Side-chain changes in a minibinder against ribonuclease VapC

The target is ribonuclease VapC from Leifsonia.

Target sequence: MRAVVDTNVLITGLRAVPPEITEIAVSSISYAELEQGLVNPDVAPTVLAERRLHLLEIRRTFGRGLPFDDTAADYFGRVVEAVHAAGRSPRGRIADLMIAATARAHDAVVITHNTADFAGLERIVRVLPA

Starting binder: MDSPNFLRLDDYASRKAFYFLLLIAQFFKEYRRREKKGKEKFDPEFVIKIIEKMTPEELKKYVEKVYEEFEGVDEETEEEFEDDYFGRRR

Structure prediction before any mutation:
Amino acid sequence: MRAVVDTNVLITGLRAVPPEITEIAVSSISYAELEQGLVNPDVAPTVLAERRLHLLEIRRTFGRGLPFDDTAADYFGRVVEAVHAAGRSPRGRIADLMIAATARAHDAVVITHNTADFAGLERIVRVLPA
Amino acid sequence: MDSPNFLRLDDYASRKAFYFLLLIAQFFKEYRRREKKGKEKFDPEFVIKIIEKMTPEELKKYVEKVYEEFEGVDEETEEEFEDDYFGRRR
């Protein structure tokens, strides 16, 4: 089974991987969010250095992220529709929804610490708790 | 044979890199926790030297051990770490 980890899993880690998962990828959207964390002016320099080292190790481990391509964009429309149908706003969670659409484009599940962030998407993408 | 951009967990080097990364995440989290509580810090460079020589199986066991020892199930601490990372604005 293929999985895409969300950005929070990359930041905080996993205790264990579900045994059915044999392949793991990172979305380019997650890389963008991690890069955003390197340019926060309110963060101490020693913390920024730590984040930079962490991102370097993430990139060394996974290599290139899955692109947000036209197939993912098509799924994103369905993802946003499902969020609205569930009575929720996609605003403030666009990155998570783009990650979900990317995972669906690759027939991958999403691994997350917070499955509530993906509520309403059950018909589009499978979500597994970390 | 391999899917582009997917890390295969049946590959020795890929598993080692993956579990090494998981340990790094746990050590970053524990370093921040100790700093916030004013406790003794550890030397990250020394820790990296030790774990970089481990096999994937040794790393996996160590991940599970440090997760328990570093209170890795503390959801309140994990939320604070994530909030600090993203600059909590809505």
């Amino acid at each position: 089974m293929r999985a895409v980890v969300d950005t929070n899993v990359l930041i905080t880690g996993l205790r264990a991987v579900p045994p059915e998962i044999t392949e793991i990828a990172v979305s380019s959207i997650s890389y963008a969010e991690l890069e955003q964390g390197l340019v926060n002016p309110d963060v101490a320099p020693t913390v920024l250095a730590e984040r930079r080292l962490h991102l370097l190790e993430i990139r060394r481990t996974f290599g290139r992220g899955l692109p947000f391509d036209d197939t993912a964009a098509d799924y994103f429309g369905r993802v946003v529709e499902a969020v609205h149908a569930a009575g929720r706003s996609p605003r403030g969670r666009i990155a998570d929804l783009m990650i979900a659409a990317t995972a669906r484009a690759h027939d991958a599940v999403v691994i997350t610490h917070n499955t509530a962030d993906f509520a309403g998407l059950e018909r589009i993408v499978r979500v597994l708790p970390a | 044979m391999d899917s582009p951009n997917f890390l295969r967990l049946d590959d020795y080097a890929s598993r080692k890199a993956f579990y090494f990364l998981l340990l790094i995440a746990q050590f970053f989290k524990e370093y921040r926790r100790r700093e916030k509580k004013g406790k003794e810090k550890f030397d990250p460079e020394f820790v990296i030297k030790i774990i970089e020589k481990m096999t994937p199986e040794e790393l996996k066991k160590y991940v599970e051990k440090v997760y328990e020892e570093f209170e890795g199930v503390d959801e309140e601490t994990e939320e604070e770490f994530e909030d600090d990372y993203f600059g909590r604005r809505r």

Nothing here has been assayed: all structures and effects on binding are computed predictions.

The first step makes the swaps L9R and A25L in the starting binder, our initial template. Binder Leu9 pairs its backbone with target Thr22 and packs against Thr22 and Ile24, while binder Ala25 grazes target residues 11 to 13 and His54. Following these swaps, the binder is predicted to bind much more weakly. No reliable pose emerges. A charge in a nonpolar contact or extra bulk at position 25 could be responsible.

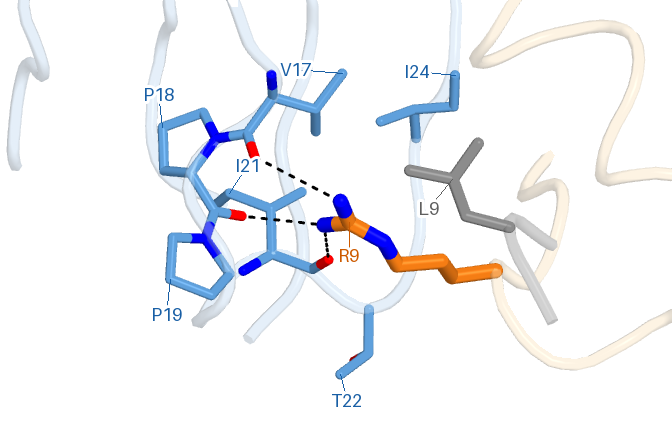
L9R near target Ile21, Thr22 and Ile24, with the old side chain gray, the new one orange and target residues blue. These views use one predicted model apiece and draw its polar contacts as dashes; the description keeps to bonds found in a majority of the models.

Next come L7T and F28Y. Binder Leu7 pairs backbones with target Ile24 and rests on Thr61 and Phe62; binder Phe28 lies against target Glu50 and His54. The predicted hold on the target is far looser. The model cannot place this binder with confidence, though a short, polar threonine would plausibly cover Phe62 poorly.

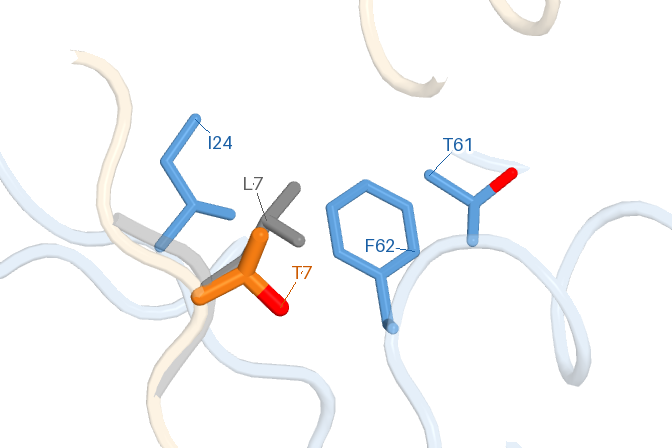
L7T beside target Ile24, Thr61 and Phe62.

The third step combines L22A and F86H. Binder Leu22 covers target Gly13 and Leu14, and binder Phe86 meets target Thr7, Ile11 and Glu33. The computed result is a loss. Ala22 only brushes Leu14, and His86 keeps just Glu33. Both cover less of the target, which probably explains the decline.

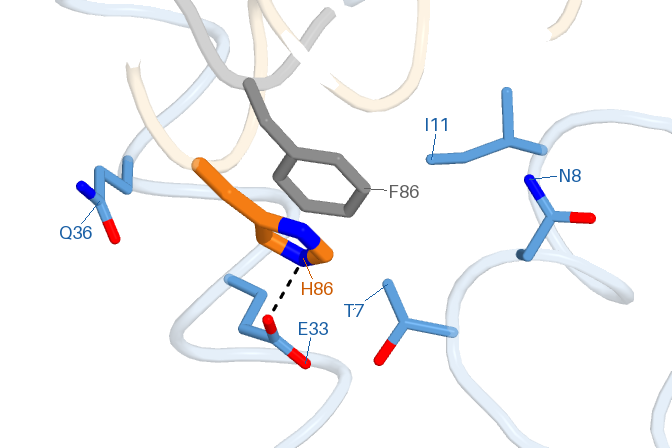
F86H among target Thr7, Ile11 and Glu33.

Step four tries Q26I and F86K. Binder Gln26 hydrogen-bonds to the backbone of target Thr12, and Phe86 sits as just described. The change is predicted to help binding. Binder Lys86 retains the ring's packing, adds a salt bridge with target Glu33 and hydrogen-bonds to Asn8, while its backbone bonds to Gln36. Lysine suits such a site, with a hydrocarbon stem for Ile11 and a charged tip for the acid. Binder Ile26 makes little contact, but nearby Ala25 and Lys29 settle onto target Thr12, so either swap may contribute. This design becomes the template.

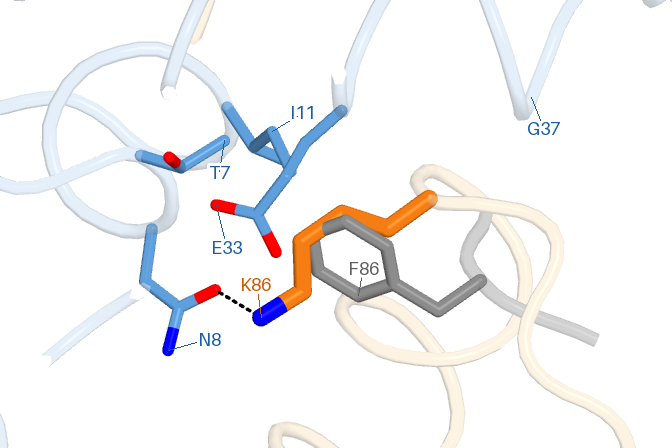
F86K among target Thr7, Asn8, Ile11 and Glu33.

F18V and K86H follow. Binder Phe18 packs against target Val17, Ile24 and Phe62, and Lys86 bridges to target Glu33. The pair greatly weakens the modelled interaction. Val18 scarcely reaches Val17, and His86 hydrogen-bonds to Glu33 but loses the salt bridge and packing. Both replacements seem too short for their sites.

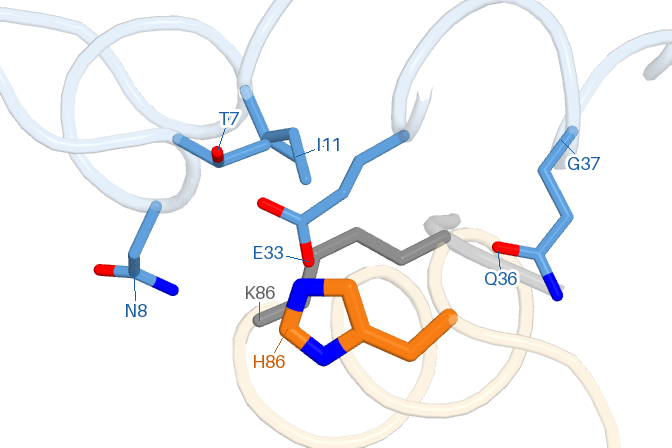
K86H near target Asn8, Ile11, Glu33 and Gln36.

Step six makes A25K and Y85F. Binder Ala25 rests on target Thr12, while binder Tyr85 packs against target Ile11, Leu34 and Arg51 and hydrogen-bonds to His54. Following these swaps, much weaker binding is expected. No dependable complex is found. Lysine may crowd position 25, and phenylalanine lacks the hydroxyl that can bond to His54.

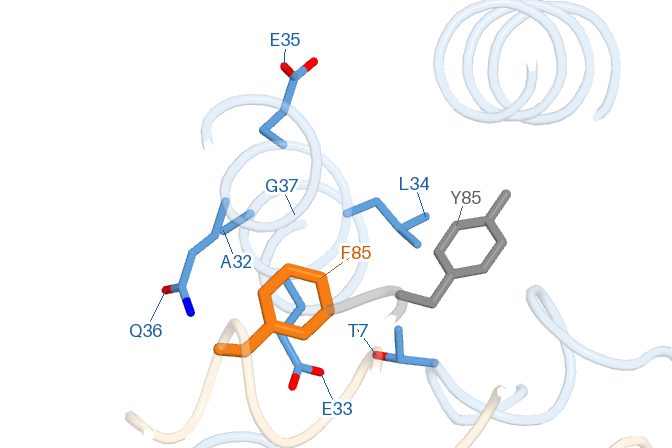
Y85F near target Glu33, Leu34 and Gly37, with the variant laid onto the earlier design's pose.

Step seven brings P4E, N5Y, F28Y and E64A. Binder Pro4 has no steady partner, Asn5 touches target Leu66, Phe28 lies on target Glu50 and His54, and binder Glu64 grazes target Arg15. The predicted hold is tighter. Binder Glu4 forms a salt bridge with target Arg64, and Tyr5 spreads its ring along target residues 64 to 67. Binder Tyr28 hydrogen-bonds to target Glu50, Ala64 packs on Arg15, and the unchanged binder Asp2 engages target Arg2 and His106.

Better anchoring of the binder's N-terminal loop is a likely reason, though no swap can be credited alone. The presence of F28Y here also points to L7T as the more probable problem in step two. All four swaps join the template.

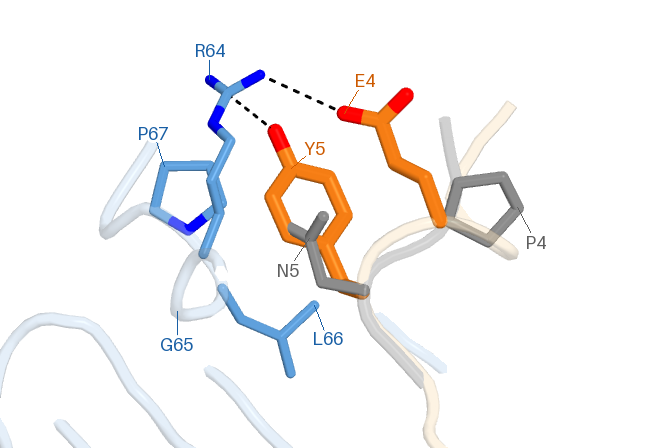
N5Y and P4E along target Arg64, Gly65, Leu66 and Pro67.

Step eight combines F18I, A64E, Y67E and Y85Q. Binder Phe18 and Tyr85 occupy the sites already described, Ala64 touches target Arg15, and Tyr67 covers target Leu14 and Arg15. The predicted result is a large loss. Binder Ile18 gives up target Val17 and Ile24 while picking up Leu14, Glu64 finds no steady partner, and Gln85 keeps the His54 bond but leaves Leu34. Binder Glu67 gains a salt bridge with Arg15, apparently too little to offset the removal of three aromatic rings.

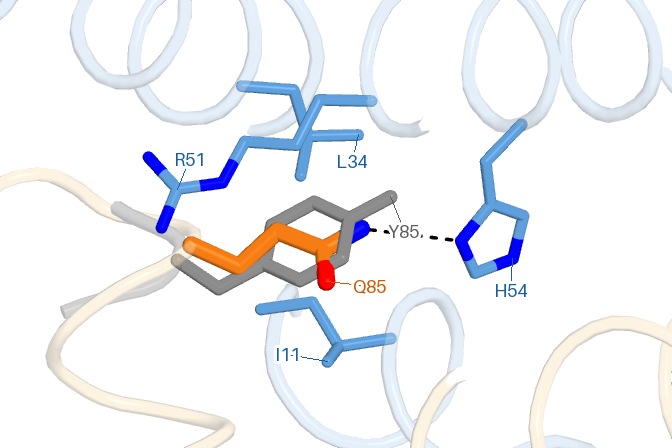
Y85Q among target Ile11, Leu34, Arg51 and His54.

The next swaps are D10S, A17G, K29E and V63Y. Binder Asp10 and Ala17 skim target Thr22 and Thr61, respectively; binder Lys29 packs on target Thr12, and Val63 on Arg15. The change is predicted to hurt binding badly. Without a trustworthy pose, contacts offer no explanation, although glycine could destabilize the binder's first helix and tyrosine could crowd Arg15.

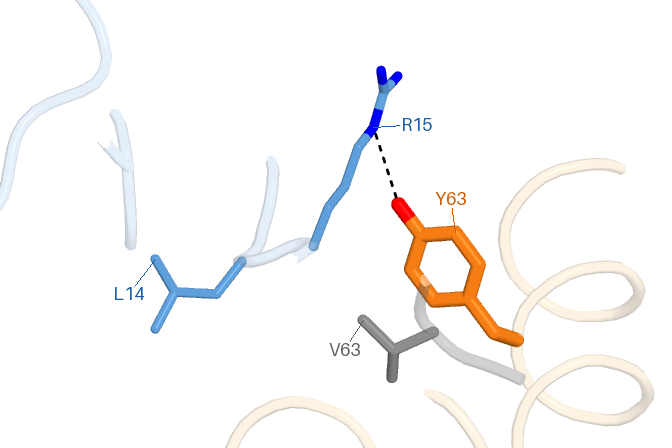
V63Y beside target Leu14 and Arg15.

Step ten pairs A17M with L22N. Binder Ala17 lies just within reach of target Thr61, and Leu22 covers target Gly13 and Leu14. These swaps weaken the computed interaction. Met17 now packs on Thr61 and Asn22 hydrogen-bonds to the Leu14 backbone, but the Gly13 contact goes. A polar amide may be a poor substitute for leucine here, even when it finds a partner.

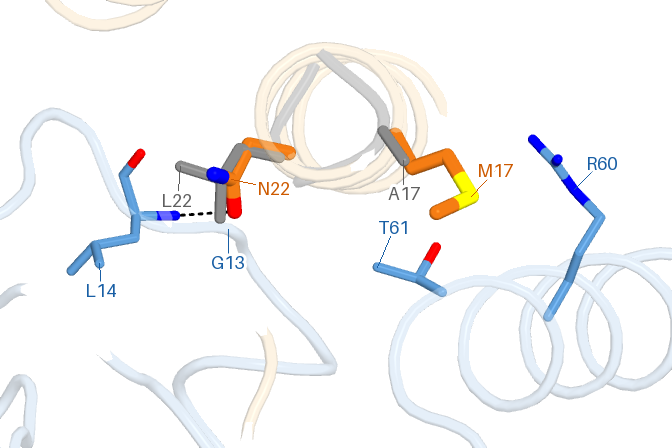
L22N and A17M near target Gly13, Leu14 and Thr61.

Step eleven makes I24L, A25E, R32Q and V63S. Binder Ile24 touches target Glu57, Ala25 touches Thr12, Arg32 forms a salt bridge with Glu50, and Val63 meets Arg15. Afterward, the binder is predicted to bind far more weakly. Binder Leu24 keeps its contact and Glu25 bonds to target His54, but Gln32 retains only a hydrogen bond, Ser63 loses Arg15, and Tyr28 leaves Glu50. Disruption around target Glu50 may matter, as may size at binder position 25, where each larger residue has accompanied a steep drop.

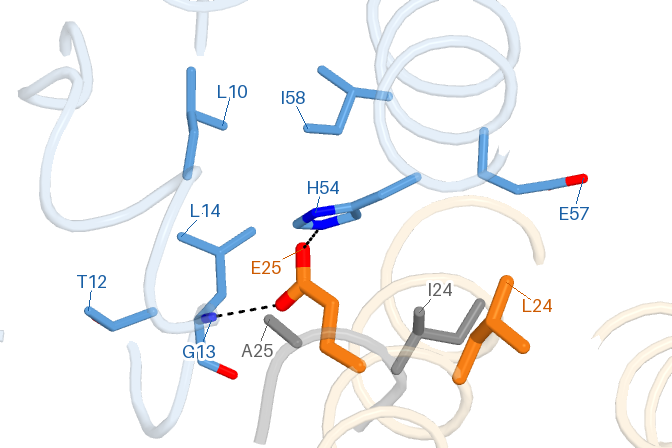
A25E and I24L near target Thr12, Gly13, His54 and Glu57.

Step twelve tries L22N with Y85V. Binder Leu22 covers target Gly13 and Leu14, and Tyr85 spans target Ile11, Leu34, Arg51 and His54. The modelled hold is much looser. Asn22 keeps both neighbors and bonds to the Leu14 backbone, but Val85 moves toward target Thr7 and Glu33, abandoning Arg51 and His54. Binder Tyr28 and Arg32 also lose their bonds to target Glu50, suggesting that the disturbance spreads.

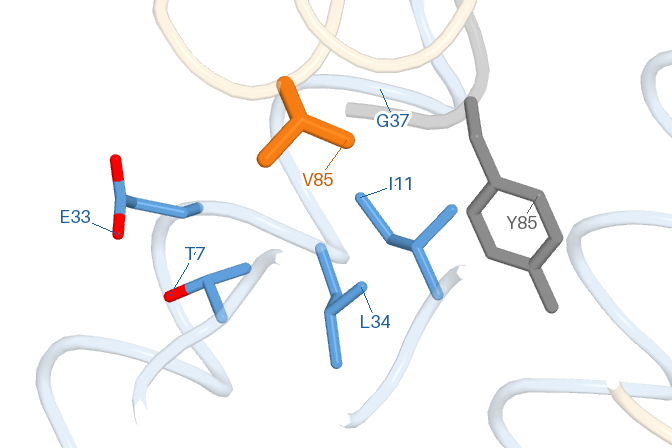
Y85V near target Thr7, Ile11, Glu33 and Leu34, with the old binder laid onto the new pose.

D10K is then combined with Y85V. Binder Asp10 hardly meets target Thr22, whereas Tyr85 stretches from target Ile11 to His54. The prediction is a large loss. Lys10 has no lasting contact, Val85 again misses Arg51 and His54, and binder Ala25 and Lys29 lift off target Thr12. Since position 10 contributes little contact, the missing tyrosine is the likelier cause.

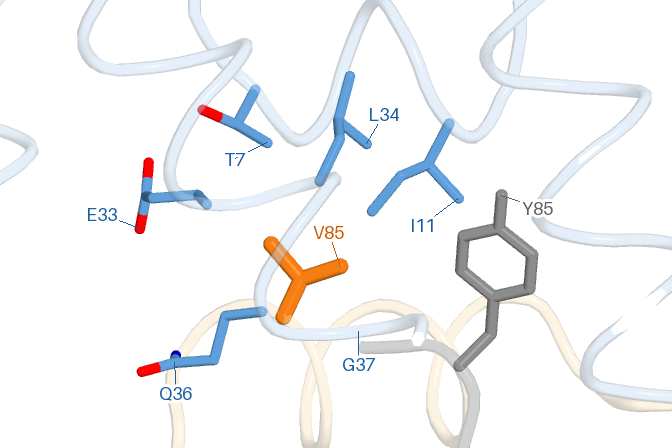
Y85V near target Ile11, Glu33, Leu34 and Gln36, with the old binder laid onto the new pose.

Step fourteen makes L9G and F18R. Binder Leu9 and Phe18 both pack on target Ile24, with Leu9 also on Thr22 and Phe18 on Val17 and Phe62. The change is expected to hurt binding severely. Gly9 keeps only its backbone pairing, while Arg18 bonds to the backbone of target Ile21 and loses Phe62. The pose shifts, pulling binder Leu21 off target Glu57, Ile58 and Thr61. These nonpolar side chains probably position the binder's first helix together.

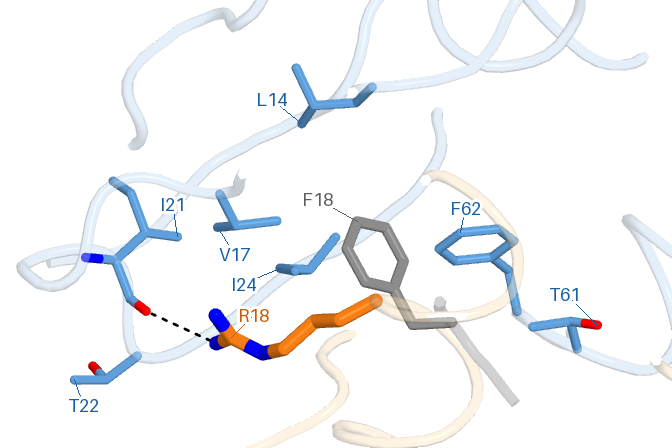
F18R among target Val17, Ile21, Ile24 and Phe62.

Next are D2Q, Y67Q, E82Q and D84G. Binder Asp2 and Asp84 form salt bridges with target Arg2 and Arg51, respectively. Binder Tyr67 covers target Leu14 and Arg15, and Glu82 hydrogen-bonds to Asn8 and Thr12. Together the swaps sharply weaken the predicted interaction. No convincing pose remains, perhaps because three acids and a ring are removed at once.

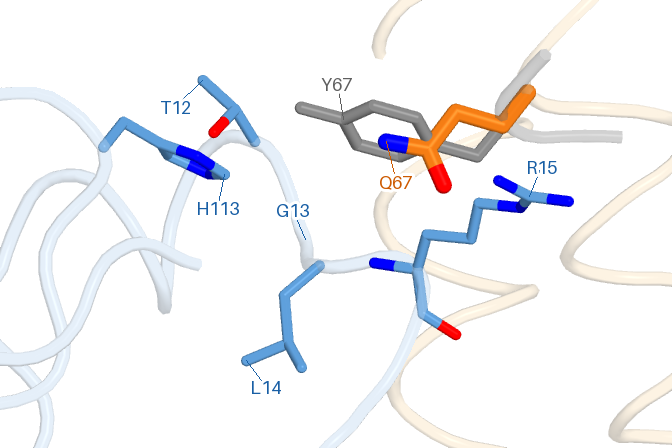
Y67Q near target Gly13, Leu14 and Arg15.

Step sixteen combines D2V, E82I, Y85V and R88K. Binder Asp2 bonds to target Arg2 and His106, Glu82 to Asn8 and Thr12, and Tyr85 to His54; binder Arg88 skims target Glu33, Gln36 and Gly92. Following these swaps, far weaker binding is predicted. The binder's placement is uncertain, but valine and isoleucine side chains cannot replace those polar bonds.

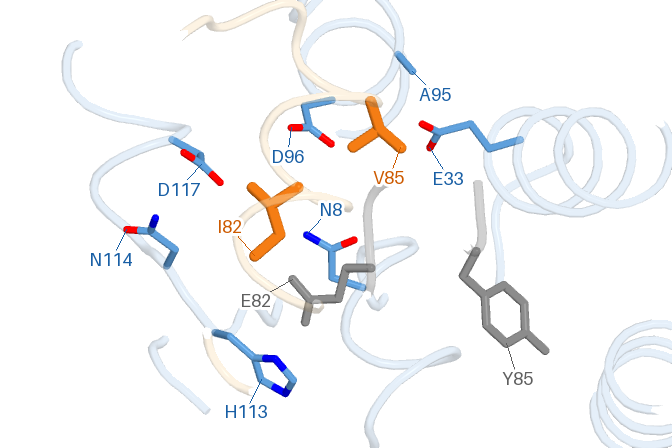
Y85V and E82I with target Asn8, Glu33 and His113, with the variant laid onto the earlier design's pose.

Step seventeen pairs E68D with Y85V. Binder Glu68 makes a salt bridge with target Arg15, and Tyr85 reaches target Arg51 and His54. The computed hold is looser. Asp68 preserves the bridge, while Val85 once more forfeits Arg51 and His54, making it the likelier cause. The contacts do not show why this drop is milder than the others involving Val85.

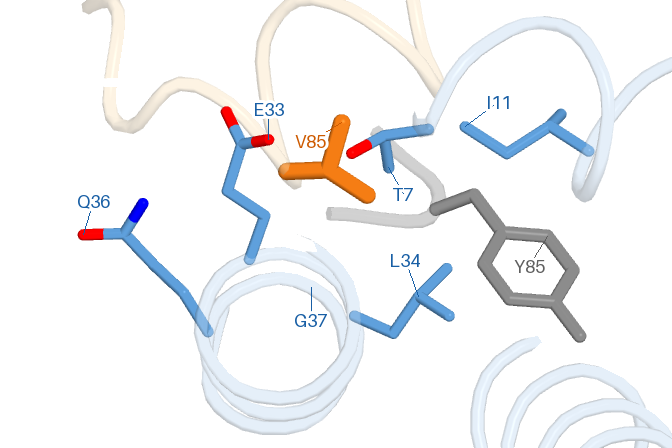
Y85V near target Thr7, Ile11, Leu34 and Gln36, with the old binder laid onto the new pose.

Step eighteen makes E68L and F81M. Binder Glu68 bridges to target Arg15, and Phe81 packs on target Ile11 and Thr12. The predicted result is a large loss. Both new residues keep their packing partners, but Leu68 cannot form the salt bridge, and binder Glu82 loses its bond to Thr12. The missing charge, the exchange of a rigid ring for flexible methionine, or both could be responsible.

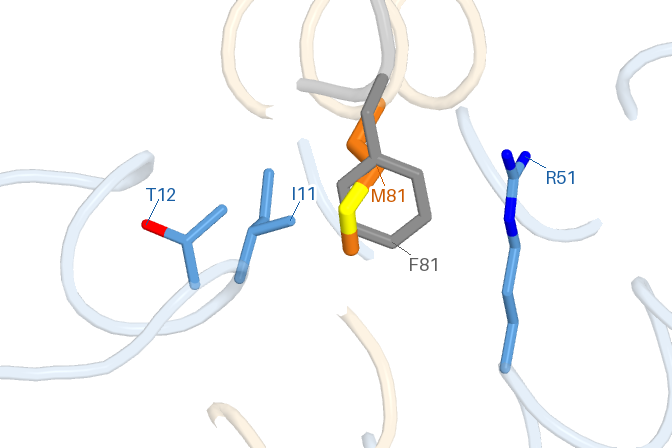
F81M beside target Ile11, Thr12 and Arg51.

The best design is the template from step seven, carrying P4E, N5Y, Q26I, F28Y, E64A and F86K. It has a confidently modelled interface and is predicted to bind far better than the starting binder.

Final binder: MDSEYFLRLDDYASRKAFYFLLLIAIFYKEYRRREKKGKEKFDPEFVIKIIEKMTPEELKKYVAKVYEEFEGVDEETEEEFEDDYKGRRR

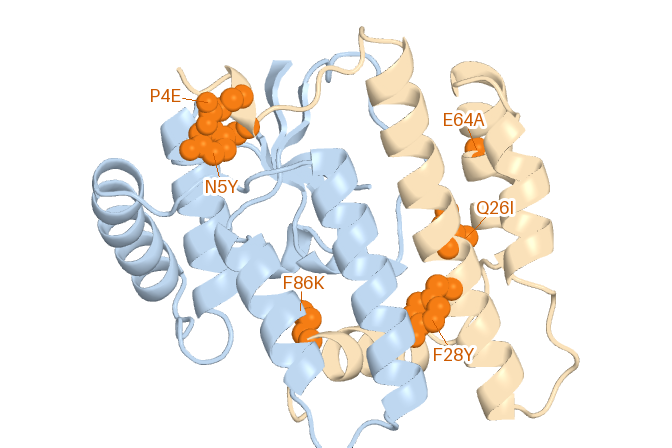
The whole final complex, with the target pale blue, the binder pale orange and side chains that differ from the start as orange spheres.

For this target, the predictions favor a nonpolar core of binder Phe6, Leu7, Leu9, Phe18, Leu21 and Leu22, covering the region around target Leu14, Ile24 and Phe62, with backbone pairing from binder positions 7 and 9. They also favor aromatic rings at binder positions 5, 67, 81 and 85, especially a tyrosine at 85 that spans target Leu34 to His54.

Around these contacts, the favored design matches charges. Acids at binder positions 2, 4, 68 and 84 face target Arg2, Arg64, Arg15 and Arg51, while binder Arg32 and Lys86 face target Glu50 and Glu33. Binder Tyr28 adds a hydrogen bond to Glu50, and Glu82 bonds to target Asn8 and Thr12.

Because every step combines swaps, individual preferences remain inferences. With that limit, the predictions argue against enlarging binder Ala25, replacing Tyr85, shrinking the core or making it polar, and removing paired charges. A new hydrogen bond or salt bridge seldom appears to repay the loss of good packing.